The surface this nanobody covered took in two helices bearing acidic side chains, adjoining loop residues and a largely hydrophobic patch of strands. It belonged to a CpXC domain-containing protein from unclassified Elusimicrobiota, possibly just one domain of it.

Target: MSFTNYDQVKCPCGHIFEVELYSSINVQQDPELREKILAGELNVVVCPECSMPFYAERFILYLDPSAELIAFVYPALFVSDRPCWEKKMFEDFENAQKELPDFFFKEQKFSYTPVIFFGLDNLVEVLITGEEKTGKKVLSEK

Starting nanobody: DVQLQESGGGLVQAGGSLRLSCAASGSVSKFFTMGWWRQAPGKEREFVARINNDGRTILADSVKGRFTISIDSAENTLALQMNRLKPEDTAVYYCFAFIVERYWGQGTQVTVSS

Here is the predicted structure of the unmutated complex.
Amino acid sequence: MSFTNYDQVKCPCGHIFEVELYSSINVQQDPELREKILAGELNVVVCPECSMPFYAERFILYLDPSAELIAFVYPALFVSDRPCWEKKMFEDFENAQKELPDFFFKEQKFSYTPVIFFGLDNLVEVLITGEEKTGKKVLSEK
Amino acid sequence: DVQLQESGGGLVQAGGSLRLSCAASGSVSKFFTMGWWRQAPGKEREFVARINNDGRTILADSVKGRFTISIDSAENTLALQMNRLKPEDTAVYYCFAFIVERYWGQGTQVTVSS
């Protein structure tokens, strides 16, 4: 199931406002969201002060059960502390498996590990190959 | 109320080149992203390329090194330069533009003969 949260975001112009952003995406259930990610449309918002669109960067959990893919997509600037965020990803993944209803994770639970990305466009570079649709294992080198 | 119109499609031999253009009724600088999708008969539409308002581009793996996407601010158009065309590139090519919703052009046919 895909989910949104209300988040406080800051426009490059300096204005701060609240907006609804995707935080979790299941592209098997909501395949139009994969198209939005490819096209650079996901979590793009318009500042109510200056009217300019910008990408509102936040953590995104990307799920494709049919491809056995679970991706943790952190903001691009977090890559400078990659080991910290990799550790956090594994802790959060492990905790989520303990606390979620069995049918959610046990139905999706295969012998696969989460994959980390820094910046949504780095996930896009994997998706544009389409290799996840062929059953190939997705690996992040970034 | 955005209007997009593609041009520059047609018939070309394999190995040839085409340049597609997409004219917008408003300023192209207003969009967060503009780009191209294509759809061959009987297939789902396929992402081709996009360019963001900061100039960053993303191209599908199948067209990297052959296609180039750009914005011509003087002509207020989006362009797709397609080189070394293959029969597999045969499709209707659709321009799109996005602010908070997607706008589509009407499509332009590209046919690549062997």
């Amino acid at each position: 199931m895909s989910f949104t949260n209300y988040d406080q975001v800051k426009c490059p112009c300096g204005h701060i406002f609240e907006v609804e952003l995707y935080s979790s995406i299941n592209v098997q259930q909501d395949p139009e969201l994969r198209e939005k990610i490819l096209a650079g449309e996901l979590n793009v918002v318009v500042c109510p002060e200056c009217s300019m669109p910008f990408y509102a960067e936040r953590f995104i959990l990307y799920l494709d059960p049919s491809a056995e893919l679970i991706a943790f997509v952190y903001p691009a600037l977090f890559v400078s502390d990659r080991p910290c965020w990799e550790k956090k990803m594994f802790e959060d993944f492990e905790n989520a498996q303990k606390e979620l209803p069995d049918f959610f994770f046990k139905e999706q639970k295969f012998s696969y590990t989460p994959v980390i990305f820094f910046g949504l466009d780095n996930l896009v570079e994997v998706l544009i190959t389409g290799e996840e649709k062929t059953g190939k294992k997705v690996l992040s080198e970034k | 109320d955005v209007q997009l119109q593609e041009s520059g499609g047609g018939l070309v031999q394999a190995g040839g080149s085409l340049r597609l253009s997409c004219a917008a009724s408003g300023s192209v600088s207003k969009f967060f992203t503009m780009g191209w999708w294509r759809q061959a008969p009987g297939k789902e539409r396929e992402f081709v390329a996009r360019i963001n308002n900061d100039g960053r581009t993303i191209l599908a793996d199948s067209v990297k090194g052959r296609f180039t996407i750009s914005i011509d601010s003087a002509e207020n158009t989006l362009a797709l330069q397609m080189n070394r065309l293959k029969p597999e590139d045969t499709a209707v090519y659709y321009c799109f533009a996005f602010i908070v919703e997607r706008y589509w052009g009407q499509g332009t046919q590209v046919t690549v003969s062997s």

All structures and effects on binding were computed, not measured. Numbering runs sequentially along each chain, without an antibody scheme. Each mutant was compared with the parent sequence, meaning the best design up to that point.

Applied to the starting binder, K30R+V100L was predicted to benefit binding. CDR1 position 30 only grazed target P53 with either side chain. In CDR3, leucine kept valine's contact with target V46, and binder I99 now reached V46 too. The longer side chain may have fitted this hydrophobic spot better, though neither replacement was tested alone. Both were carried forward.

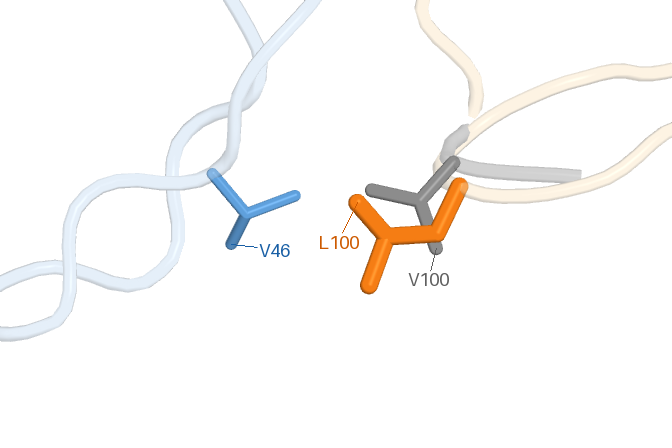
V100L beside target V46, with the old side chain gray, the new one orange and target residues blue. The close-ups each come from a single predicted structure, whose polar contacts are dashed; the text counts only contacts that most of the models share.

With R30K+N52R+I99N, predicted affinity improved. In CDR2, N52 had hardly reached target D121, whereas arginine formed a salt bridge with it, a plausible source of the gain. Position 30 returned to lysine, still marginal, and N99 kept target P53 but let go of V46. Binder T33 and R50 picked up hydrogen bonds to the backbone of target G40 and I37, respectively. This became the parent sequence.

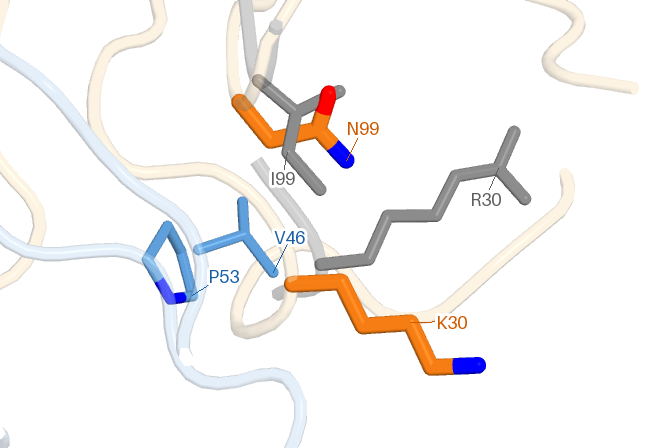
I99N and R30K with target V46 and P53.

Predicted binding with F32L+I58H worsened sharply. In CDR1, F32 had rested against target V44, P53, F54 and Y55, while I58 in CDR2 had lain against target V124 and E125. The mutant could not be placed reliably, so its contacts were unknown. Losing the broad aromatic ring or making position 58 more polar could each have been responsible.

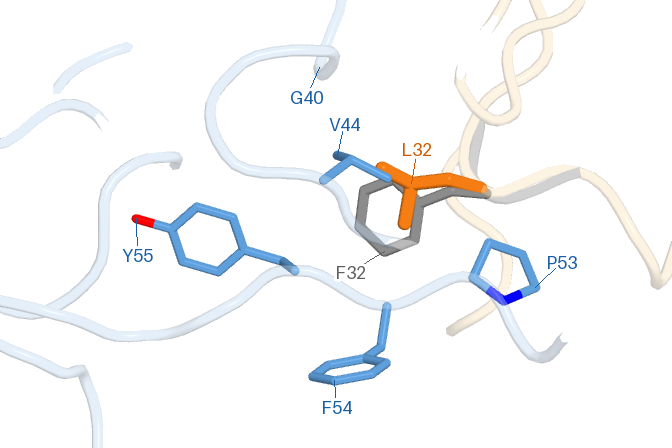
F32L, laid onto the parent's pose, with target G40, V44, P53, F54 and Y55.

T33Y+R50D was a predicted regression from the parent sequence. R50 in CDR2 had hydrogen-bonded to the backbone of target I37 and L38, leaned on A39 and G40, and paired with D121. Aspartate instead paired with target K137 in a shifted pose, and binder R52 lost D121 as well. Y33 in CDR1 traded threonine's bond to target G40 for one to E41. Both charge reversal near an acidic residue and the added bulk were plausible causes.

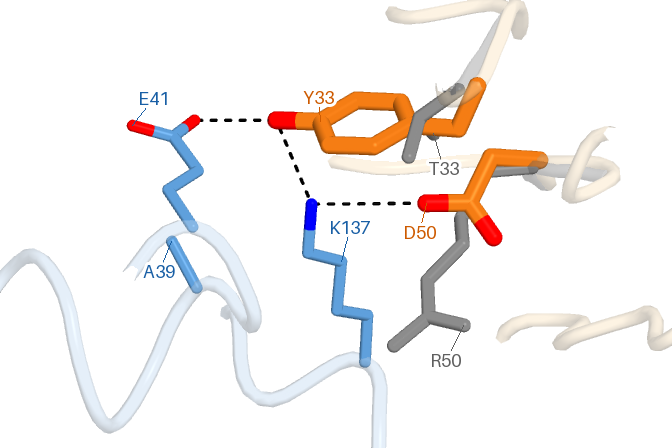
R50D and T33Y, with the old binder laid onto the new pose, near target A39, E41 and K137.

K30M+F98I was predicted to be neutral for binding, so the parent sequence stayed. Methionine brushed target P53 just as lysine had. In CDR3, isoleucine kept phenylalanine's contact with target E41 but missed V44, suggesting that this ring was not essential.

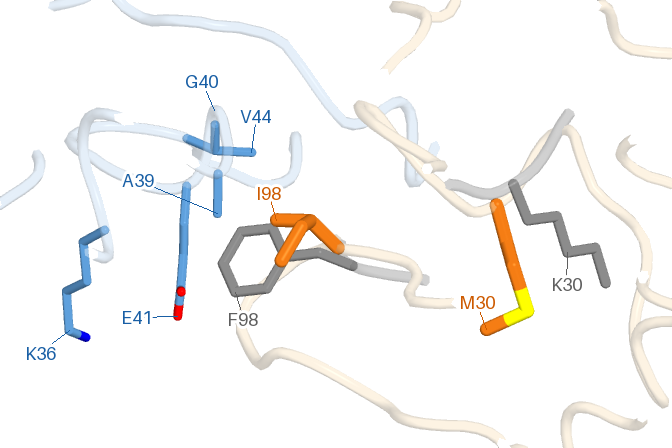
F98I and K30M with target K36, A39, G40, E41 and V44.

For F32V+N53M+I58Y, modelled affinity fell steeply, and no dependable pose emerged. Valine was much smaller than the ring covering the target's strand patch, methionine lacked the amide with which CDR2's N53 had bonded to the target P53 backbone, and tyrosine was bulkier than the isoleucine against target V124. Any of these might have mattered.

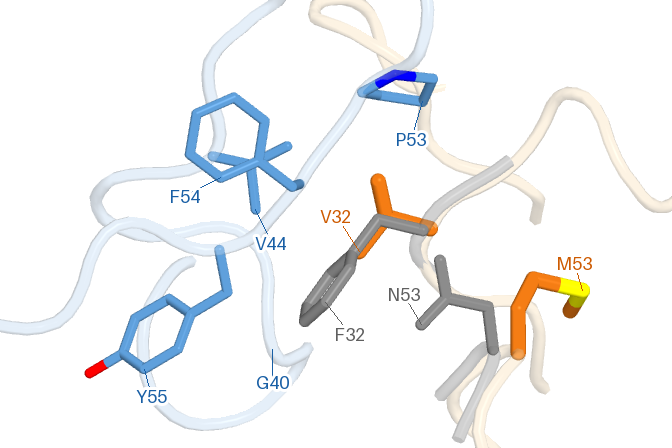
F32V and N53M with target G40, V44, P53, F54 and Y55.

Computed binding with R50Q+I58L also worsened greatly, again without a trustworthy pose. Glutamine could donate hydrogen bonds but lacked arginine's reach and its charge for target D121. Leucine kept position 58 hydrophobic while changing its shape against target V124 and E125. The two effects could not be separated.

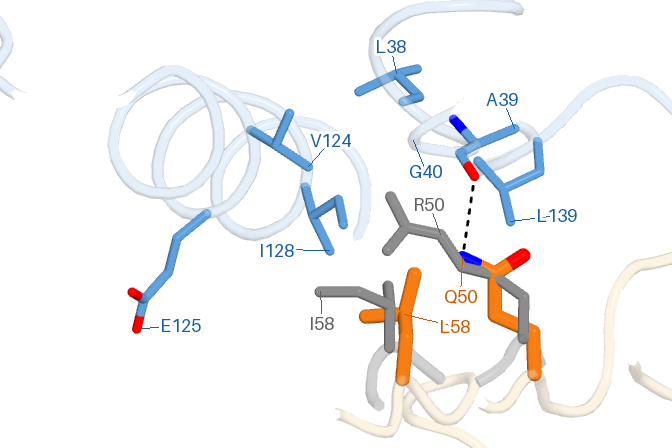
R50Q and I58L with target L38, A39, G40, V124, E125, I128 and L139.

F96H+N99S was a predicted improvement on the parent sequence. At the base of CDR3, phenylalanine had contacted only target A39. Histidine kept that contact, reached target E41 and hydrogen-bonded to it, so a polar ring seemed to suit this spot. Serine touched target P53 as asparagine had, and framework W37 gained contact with target A39. Both replacements were carried forward.

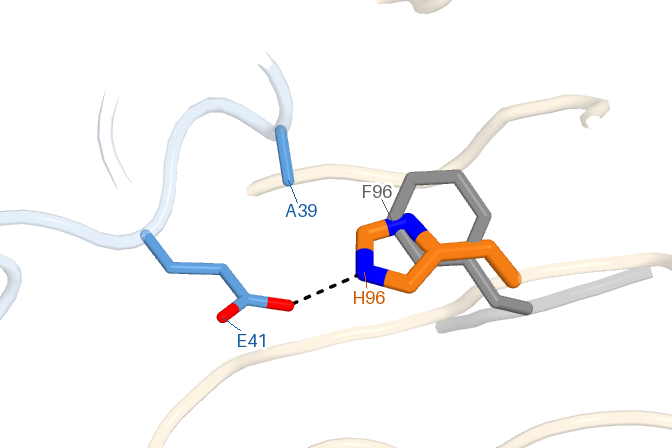
F96H with target A39 and E41.

K30L+T33Y was predicted to be strongly detrimental to binding. Leucine settled against target S51, and tyrosine again exchanged the target G40 backbone bond for one to E41. The pose moved, and framework W37 and F47 lost target A39 and I128. Both mutants containing Y33 had shifted, which suggested that the ring was too large here.

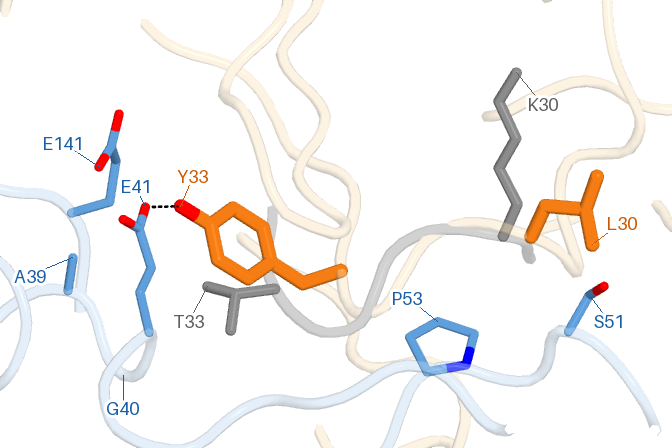
T33Y and K30L with target A39, G40, E41, S51, P53 and E141.

With R50L+L100P, predicted affinity dropped a long way. Leucine at 50 retained only the contact with target A39, giving up the backbone bonds and the D121 salt bridge. Proline touched target V44 and V46 but may have constrained CDR3. The pose shifted, and the lost polar network was a likely contributor.

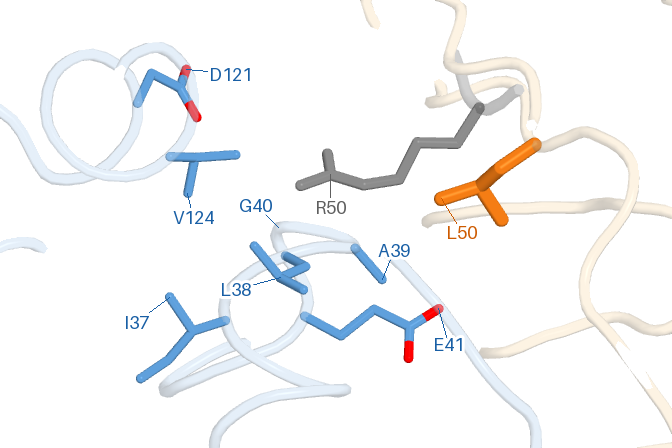
R50L with target I37, L38, A39, G40, E41, D121 and V124.

Modelled binding with S99V+L100T+R102T worsened. Among these CDR3 positions, V99 left target P53 and only skimmed V44 and V46, while T100 offered target V46 a smaller, more polar partner. T102 replaced arginine's salt bridges to target E35 and E41 with a hydrogen bond to E41. Binder T33, R50 and N53 each lost a bond to the target backbone, and no single cause stood out.

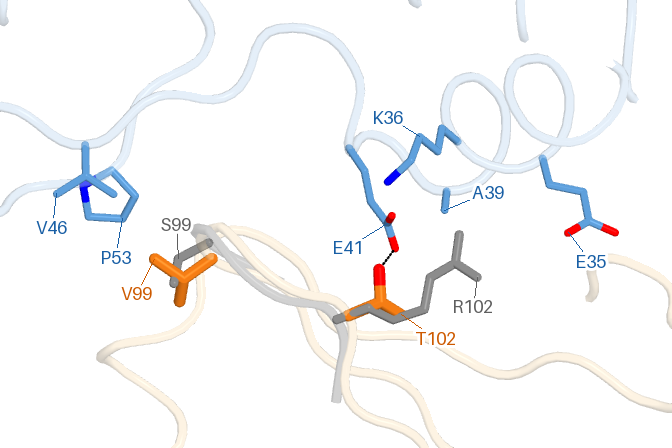
R102T and S99V with target E35, K36, A39, E41, V46 and P53.

K30R+S99G+R102T brought no real predicted change from the parent sequence, which was retained. Position 30 remained peripheral, glycine only brushed the target's strand patch, and T102 again hydrogen-bonded to target E41. The salt bridges of R102 therefore looked dispensable, which pointed toward S99V or L100T in the previous mutant.

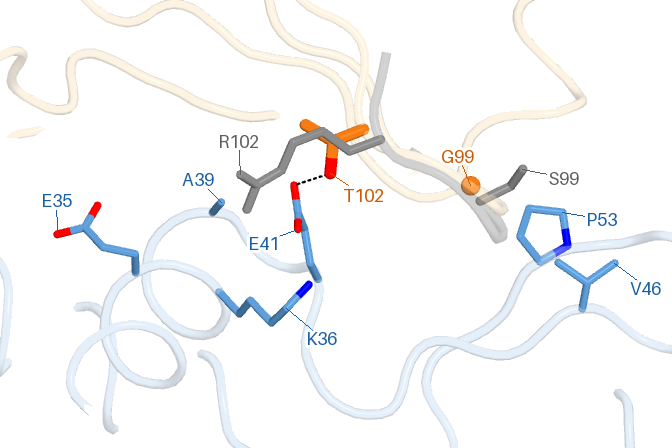
R102T and S99G with target E35, K36, A39, E41, V46 and P53.

Applied to this binder, F31I+I58V was predicted to be highly detrimental. CDR1's F31 had only grazed target P53, and isoleucine made no lasting contact. I58 had pressed against target D121, V124 and E125, whereas valine scarcely reached V124 and I128. The shorter side chain may have left a gap against that helix, though F31 could also have supported its own loop.

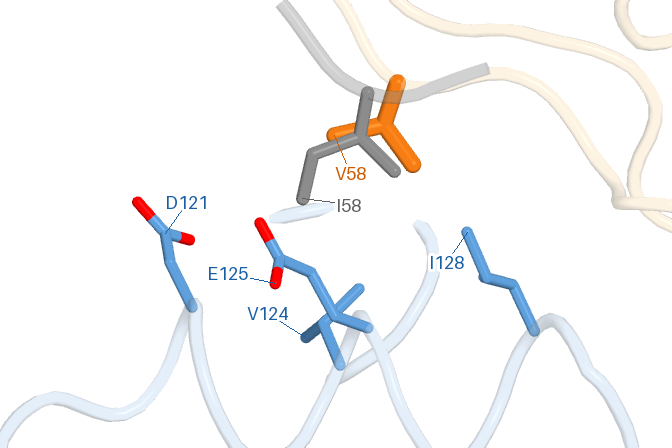
I58V with target D121, V124, E125 and I128.

For K30R+T33S+H96F, computed affinity worsened markedly. Arginine still only skimmed target P53. Serine bonded to the backbone of target A39 instead of G40, and phenylalanine kept A39 but gave up E41. Binder W37 lost target A39, and binder R50 its bond to target I37, suggesting a looser fit along this stretch.

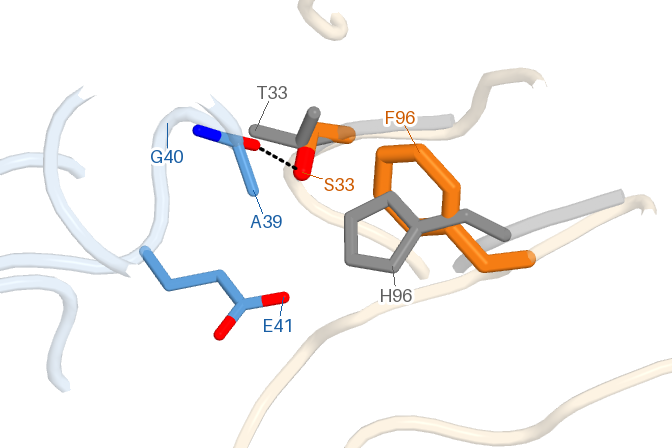
H96F and T33S with target A39, G40 and E41.

Predicted binding with K30S+H96F worsened. Serine was as peripheral to target P53 as lysine, while phenylalanine again forfeited the hydrogen bond to target E41. This supported histidine at 96. The decline was smaller than in the previous mutant, hinting that T33S had carried its own cost.

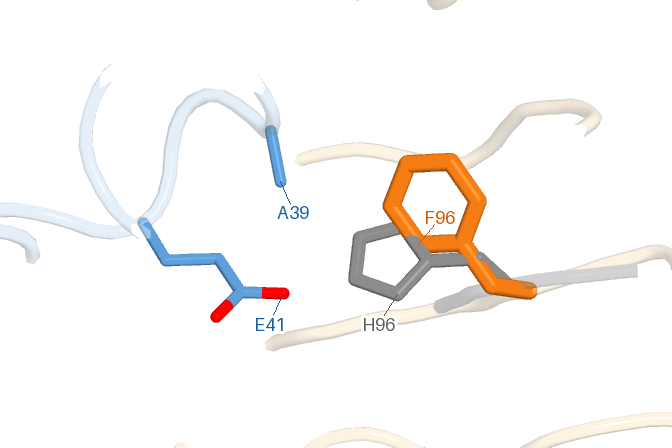
H96F with target A39 and E41.

R56P+L100N was a modelled step back from the parent sequence. In CDR2, R56 had hydrogen-bonded to target N122 and formed a salt bridge with E125, while proline made no persistent contact. Asparagine still touched target V46, but its amide was probably a poorer match for that hydrophobic side chain. Either replacement could have explained the loss.

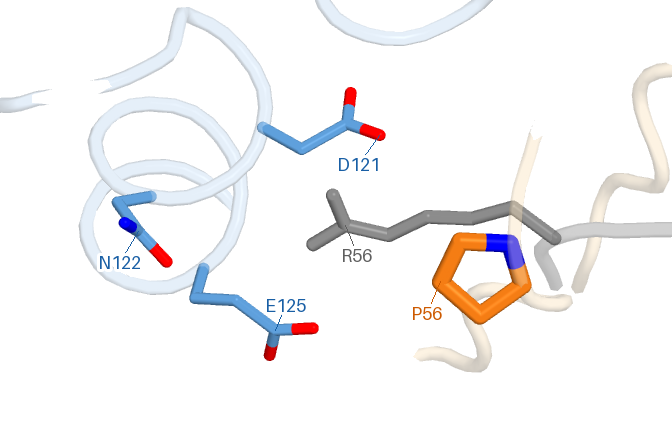
R56P with target D121, N122 and E125.

The best design overall came from the F96H+N99S mutant and differed from the start by N52R+F96H+I99S+V100L. It was predicted to bind far better than the start, with a confidently modelled interface.

Final nanobody: DVQLQESGGGLVQAGGSLRLSCAASGSVSKFFTMGWWRQAPGKEREFVARIRNDGRTILADSVKGRFTISIDSAENTLALQMNRLKPEDTAVYYCHAFSLERYWGQGTQVTVSS

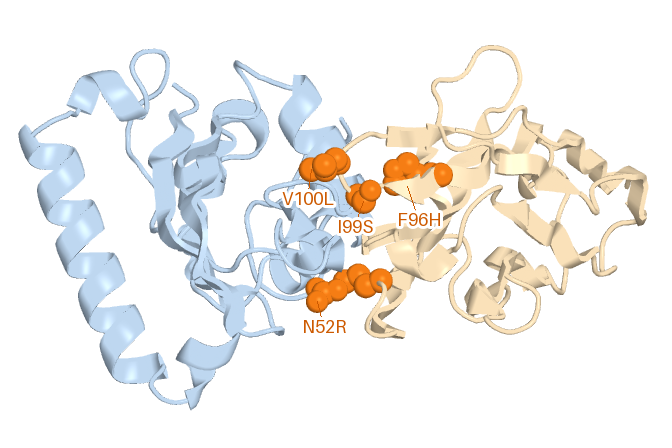
The final complex, with the target pale blue, the binder pale orange and side chains that differ from the start as orange spheres.

Since replacements always came in groups, the lessons for individual positions are inferences. The predictions favored arginines at binder positions 50, 52 and 56, facing target D121 and E125, with R50 also bonding to the target backbone at I37 and L38. They favored binder F32 across the target's V44, P53, F54 and Y55 patch, binder I58 against target V124, and binder L100 against target V46. Around target A39 to E41, they favored modestly sized hydrogen-bonding partners, namely binder T33 and H96. Binder positions 30, 98, 99 and 102 tolerated some variation.

The predictions argued against removing the positive charge at binder position 50, shrinking the ring at 32, changing the shape at 58, putting tyrosine at 33, restoring phenylalanine at 96, or placing polar residues or proline at 100.